# Nanobody design against a Pyramidobacter ASCH domain-containing protein

A helical tyrosine marks this site on the ASCH domain-containing protein from Pyramidobacter, in a hydrophobic patch bordered by glutamates. All structures and binding effects here are computed estimates, and none has been tested by experiment.

Target sequence: MKALSVRQPYAWFIESGEKEVEYRTWKTDYRGDLLICASTNREPGIVEEFGVEGMKQCPAGVAVCVATLADIQPTEGIWGWILKNPRPVEYFPVKGKLHLFEVDDGLIRFSERRCKTPTELEQEPEFD

Starting nanobody, numbered sequentially along the chain: QVQLVESGGGSVQAGGSLRLSCAASGKFLFFKIAGWFRQAPGKEREGVAALSTSSGSTYYADSVKGRFTVSLDNAKNTVYLQMNSLKPEDTALYYCAAGWDEGPNPLNEEFYKYWGQGTQVTVSA

Predicted complex (target, then binder):
């Protein structure tokens, strides 16, 4: 399956359905299912914004979901990748590469995990 | 739940100053871009000023360069628009906005996911 590396928490935002467009300076003619892989580095401040429960949604260095790359639209000299139907996968280690790369389909197992959204976690009681 | 609330609008004579504030219910930590837009009656909404939350870079429409300043106070989780040397042409409803991606044109509203309800600025001659 073709795969794309995305930094957390933005990979979680894609998995949850909150982030429907991924912007890149490059495009592809490929359309279809795309494995979203969380890169090894996270943005700082995930626990500050979303608590420990939010950090649980943000594993690094693993595949997290499959999303359908439905279209790529030009905007202001860059490319908006339109992502639909995110489906969680059981986590497995992936070394990301620049641009699109291939991951063995045999490693991909769809999960029954329900991904909590960023909006849901901001409305829920935080730990203390 | 991300909610953006503008304040600081009002009426002022030409040459005057106003400071707009935009408070977020969440934090600006994961927004790559925060910006100010305005819409005058009978006109399309236009980008006024924007700020990258990661680099601190600022962006301005040509019509406001040297008169307006956008800034971020992380401690207060607030974005400001300082408006100096105001002109009647600056009269509009001013919106705060935030987005996940900065984009090559930070004044393009397409890159903004969340929007406030707007605050009115009126500049009399």
């Amino acid at each position: 399956m073709k795969a794309l590396s995305v930094r957390q928490p933005y990979a979680w935002f894609i998995e949850s359905g909150e982030k429907e467009v991924e912007y890149r300076t490059w495009k592809t003619d490929y359309r279809g299912d795309l494995l979203i892989c969380a890169s090894t580095n996270r943005e700082p401040g995930i626990v500050e914004e979303f608590g420990v429960e939010g950090m649980k949604q943000c594993p690094a260095g693993v595949a997290v979901c499959v999303a359908t790359l439905a279209d790529i639209q030009p905007t202001e000299g860059i490319w908006g990748w339109i992502l639909k139907n995110p489906r969680p996968v059981e986590y497995f280690p992936v070394k990301g590469k620049l641009h699109l790369f291939e991951v063995d389909d045999g490693l991909i197992r769809f999960s029954e995990r329900r991904c909590k959204t960023p909006t849901e976690l901001e409305q829920e009681p935080e730990f203390d | 739940q991300v909610q953006l609330v503008e304040s600081g609008g009002g009426s002022v004579q030409a040459g005057g100053s106003l400071r707009l504030s935009c408070a977020a219910s969440g934090k600006f930590l994961f927004f790559k871009i925060a910006g100010w837009f305005r819409q005058a009656p009978g006109k399309e909404r236009e980008g006024v000023a924007a700020l990258s939350t990661s680099s601190g870079s600022t962006y301005y429409a040509d019509s406001v360069k040297g008169r307006f300043t956008v800034s971020l106070d992380n401690a207060k989780n607030t974005v400001y628009l300082q408006m100096n040397s105001l002109k009647p042409e600056d009269t509009a409803l001013y919106y705060c906005a935030a987005g996940w991606d900065e984009g090559p044109n930070p004044l393009n509203e397409e890159f903004y996911k969340y929007w406030g309800q707007g605050t009115q600025v009126t500049v009399s001659a």

The tyrosine is target Y10, which the binder initially approaches with F30 and K32 from CDR1 and W100 from CDR3. The rest of CDR3 reaches target E18, K19, Y23 and the stretch from T75 to I78. Each candidate makes replacements in the baseline, the best binder so far.

1. K27G+P104R+K113Q underperforms the baseline in silico by a wide margin. In the baseline, binder K27 makes a backbone hydrogen bond to target E49, P104 rests on target E76 and I78, and K113 bonds to the backbone of target E18. The candidate has no reliable pose, and the loss cannot be assigned to one replacement.

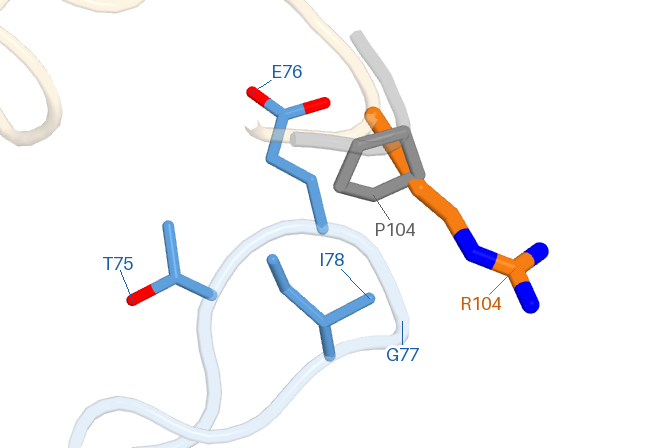
P104R is shown near target T75, E76, G77 and I78, with the old side chain gray, the new one orange and target residues blue. These views use one predicted model apiece and draw its polar contacts as dashes; a bond that most other predictions lack is treated as absent in the text.

2. Y114K underperforms in silico. The CDR3 tyrosine only grazes target E18. A lysine could in principle pair with that glutamate, but no dependable pose emerges, and so slight an original contact does not explain the loss.

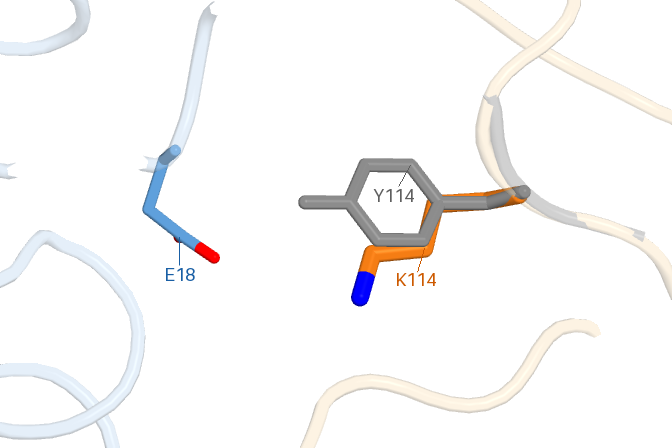
Y114K is shown beside target E18, with the candidate laid onto the baseline pose.

3. G26Y+L29Y+F30K also underperforms in silico. Binder G26 and L29 sit at the fringe of the interface, whereas F30 nestles among target P9, F13, I46, F50 and their neighbors. Putting a charge in that hydrophobic patch is a plausible cost, though the pose is uncertain and two added tyrosines could also interfere.

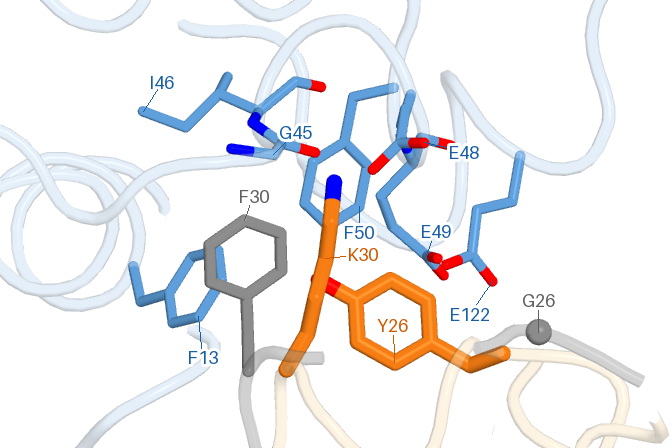
F30K and G26Y are overlaid on the baseline pose near target F13, I46, E49, F50 and E122.

4. G103V outperforms the baseline in silico by a wide margin and replaces it. Like the glycine, this CDR3 valine only brushes target I78. Binder P104 also loses its packing on target E76, and E110 its hydrogen bond to target T75, so contacts do not explain the gain. Valine may restrict the loop to a more favorable shape.

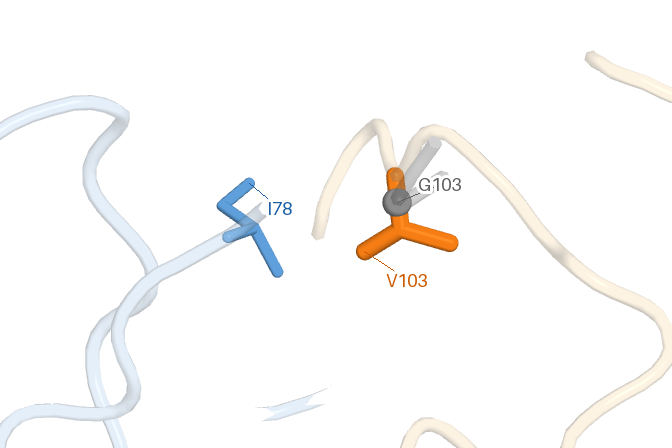
G103V is shown next to target I78.

5. With I33N+W100Y+K113E, the binder underperforms in silico. Position 33 in CDR1 has no stable target contact either way. Y100 keeps the tryptophan's packing on target Y10, F13 and K19 but not E18, while E113 gives up the lysine's bond to the target E18 backbone and merely skims target V21. The weaker hold on E18 may matter, despite new contacts from binder Q1 and K27.

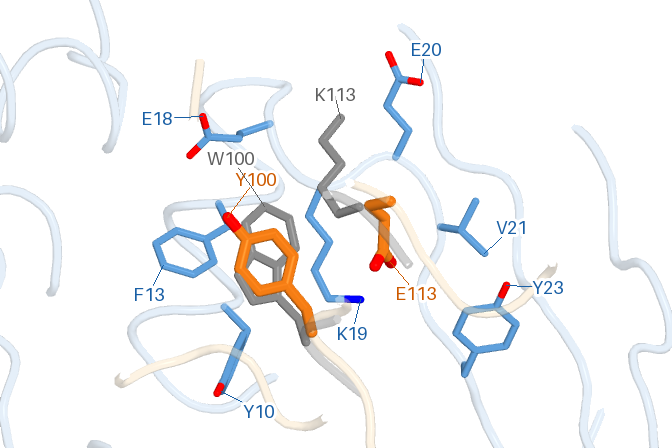
W100Y and K113E are shown among target Y10, F13, E18, K19, E20, V21 and Y23.

6. K27R+F30V+D101S heavily underperforms in silico. In the baseline, binder K27 forms a salt bridge with target E48, F30 fills the hydrophobic patch, and D101 pairs with target K19. Valine is too small to cover what phenylalanine does, and serine has no charge. Either could hurt, but no convincing pose is available to check.

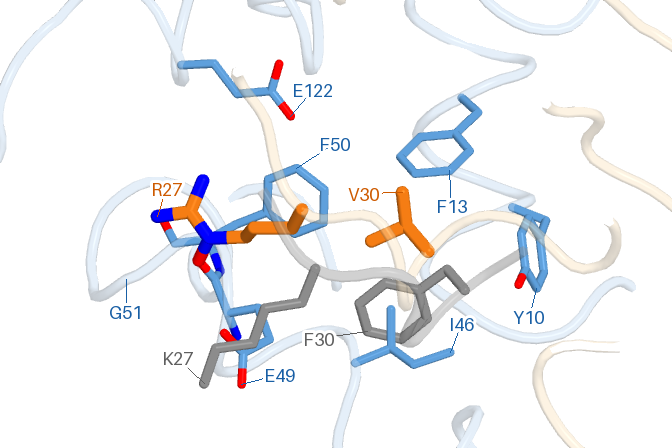
F30V and K27R are shown near target Y10, F13, I46, E49, F50 and E122.

7. W100Y alone performs about level with the baseline in silico and is not kept. Tyrosine lies against the same target residues as tryptophan, Y10, F13, E18 and K19, while binder K113 gains a salt bridge to target E20. Either ring appears adequate, which points to the other replacements, or their combination with this one, in candidate 5.

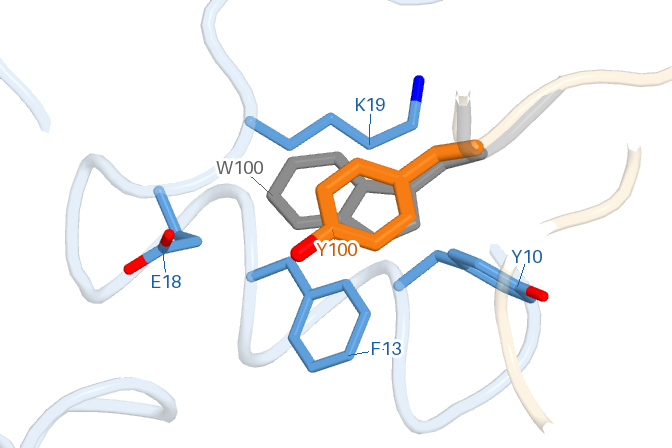
W100Y is shown against target Y10, F13, E18 and K19.

8. L29F+F30V+N108E underperforms in silico. Binder F29 loses the leucine's contact with target G45, and V30 retains the backbone bond to target Y10 but none of the phenylalanine's packing. In CDR3, E108 trades a hydrogen bond to target E76 for like-charge proximity, and K113 loses its bond to target E18. Both the vacated patch and the repulsion are likely costs.

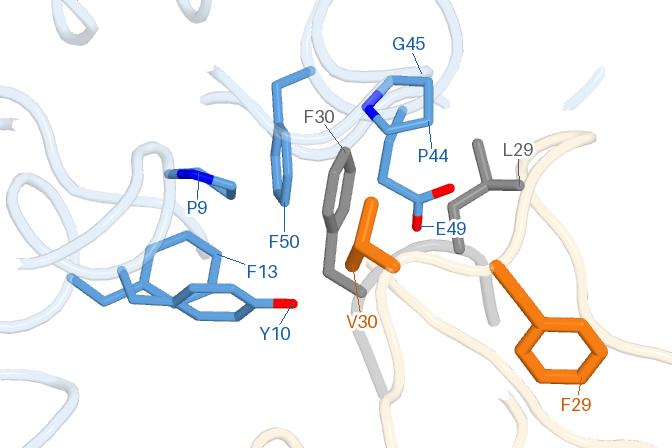
F30V and L29F are shown near target P9, Y10, F13, G45, E49 and F50.

9. W100Y+K113E+Y114K outperforms in silico and becomes the baseline. Binder Y100 keeps the aromatic packing and adds a hydrogen bond to target E18. K114 engages that glutamate through a salt bridge and a bond to its backbone. E113 now bonds to the backbone of target E20 and V21, despite the nearby charge of E20, and the binder's N-terminal Q1 and V2 gain bonds to target G17, T119 and E18.

Each replacement has appeared before without a gain, so the benefit seems to depend on context. Perhaps K114 takes over at target E18 once position 113 lets go.

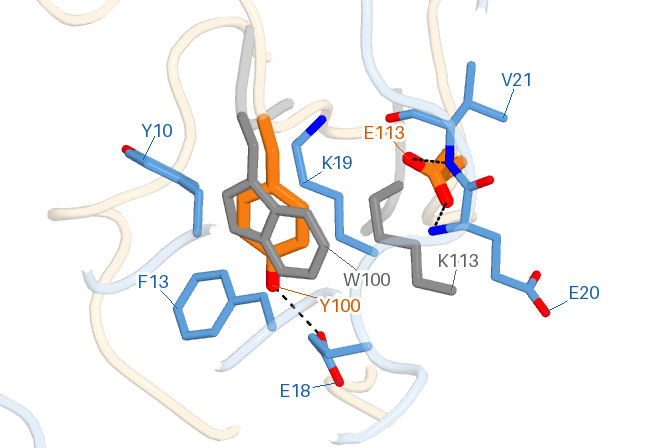
W100Y and K113E are shown with target Y10, F13, E18, K19, E20 and V21.

10. D101Q underperforms sharply in silico. The binder's glutamine preserves the packing and backbone bond at target Y23, but the salt bridge to target K19 becomes a neutral hydrogen bond. Binder Q1 and V2 also lose their hold on target G17 and E18. This single replacement suggests that pairing with K19 is worth more than relieving repulsion from target E22.

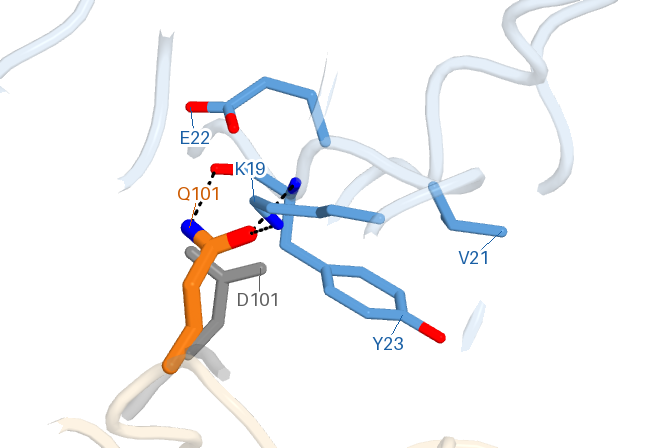
D101Q is shown beside target K19, V21, E22 and Y23.

11. E110D makes little difference in silico, and the baseline stands. The shorter CDR3 side chain no longer rests on target T75, while the backbone hydrogen bond to target Y23 persists. The T75 contact appears dispensable at this position.

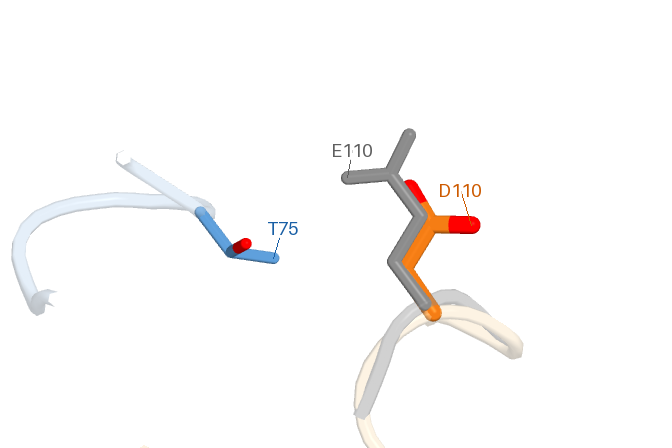
E110D is shown near target T75.

12. I33N+G99V+E113R outperforms the baseline in silico and is carried forward. Binder N33 stays clear of the target, while V99 packs on target Y23 where glycine made no steady contact. R113 gives up the glutamate's backbone bonds but keeps touching target V21, bonds to Y23 and removes the like charge beside target E20. Binder F111 adds a backbone bond to Y23 as well.

Closer enclosure of Y23 and a better charge match may outweigh the lost packing of binder V103 and E110, although no single replacement can be credited.

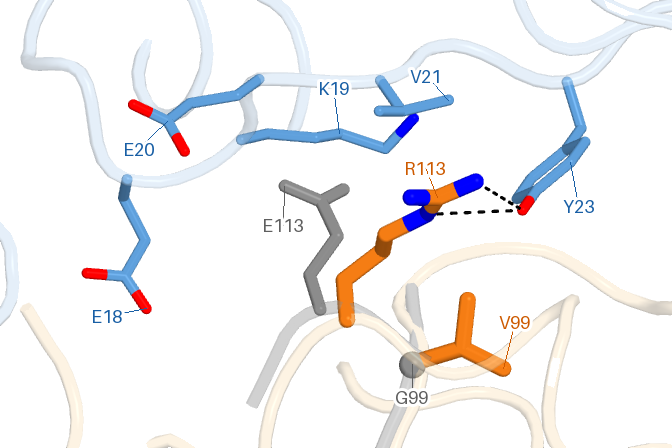
E113R and G99V are shown with target E18, K19, E20, V21 and Y23.

13. F28H+F30H+F111L underperforms by a large margin in silico. Binder F28 has no stable target contact, but F30 occupies the hydrophobic patch and F111 spans target Y23, T75, E76 and I78. A more polar ring at 30 and an aliphatic side chain at 111 could weaken both regions, though the pose is too uncertain to tell.

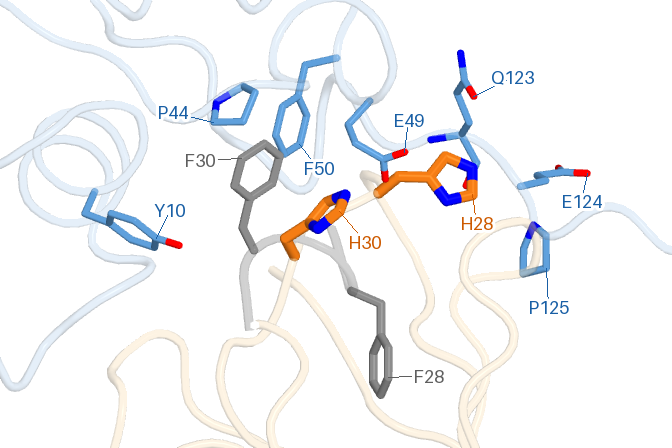
F30H and F28H are laid onto the baseline pose near target Y10, P44, E49, F50 and Q123.

14. For K27R+D101V+N105E, the result is severe underperformance in silico. In the baseline, binder K27 leans on target F50 and E122, D101 pairs with target K19, and N105 bonds to target E76. No trustworthy pose results. Valine cannot form the salt bridge, echoing candidate 10, and E105 would probably face another acid.

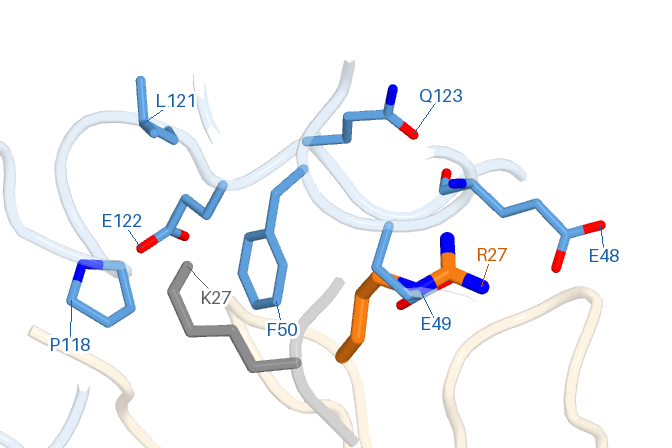
K27R is overlaid on the baseline pose near target E48, E49, F50, L121 and E122.

15. G26H+Y100W+R113W underperforms in silico. Binder H26 packs on target E122, and W113 keeps contact with target V21 and Y23 while reaching I82. However, W100 loses the tyrosine's packing and hydrogen bond at target E18, and binder Q1 and V2 loosen from target G17 and E18. The added bulk apparently fails to offset those losses and the missing positive charge.

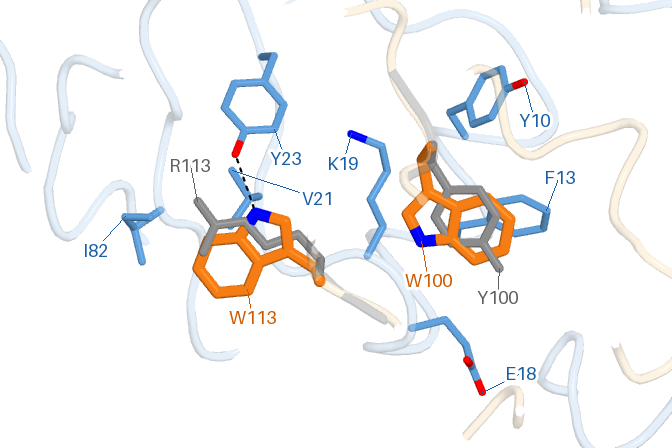
Y100W and R113W are shown among target Y10, F13, E18, K19, V21, Y23 and I82.

Candidate 12 is the best overall. It carries I33N+G99V+W100Y+G103V+K113R+Y114K relative to the start, outperforms it by a wide margin in silico, and has a confidently modeled interface.

Final nanobody: QVQLVESGGGSVQAGGSLRLSCAASGKFLFFKNAGWFRQAPGKEREGVAALSTSSGSTYYADSVKGRFTVSLDNAKNTVYLQMNSLKPEDTALYYCAAVYDEVPNPLNEEFYRKWGQGTQVTVSA

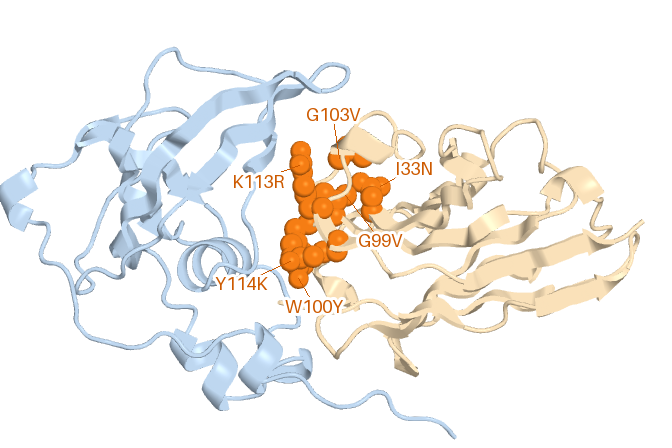
The final complex is shown with the target pale blue, the binder pale orange and the side chains that differ from the start as orange spheres.

The predictions favor a binder that covers the hydrophobic patch around target Y10 and F13 with phenylalanine at 30 and an aromatic at 100, preferably tyrosine when K114 also engages target E18. They favor aspartate at 101 facing target K19, and V99, F111 and R113 gathered around target Y23. Valine at 103 is strongly preferred to glycine, for reasons the contacts leave open. Neutral asparagines at 105 and 108 suit target E76, while position 110 accepts either acid.

The main thing to avoid, on these predictions, is removing the charge at 101. Smaller or polar residues at 30, replacement of K27 and acids facing target E76 also accompany losses, though each is tested only alongside other replacements. Positions 100, 113 and 114 are best judged together, since their predicted value appears to depend on the rest of the loop.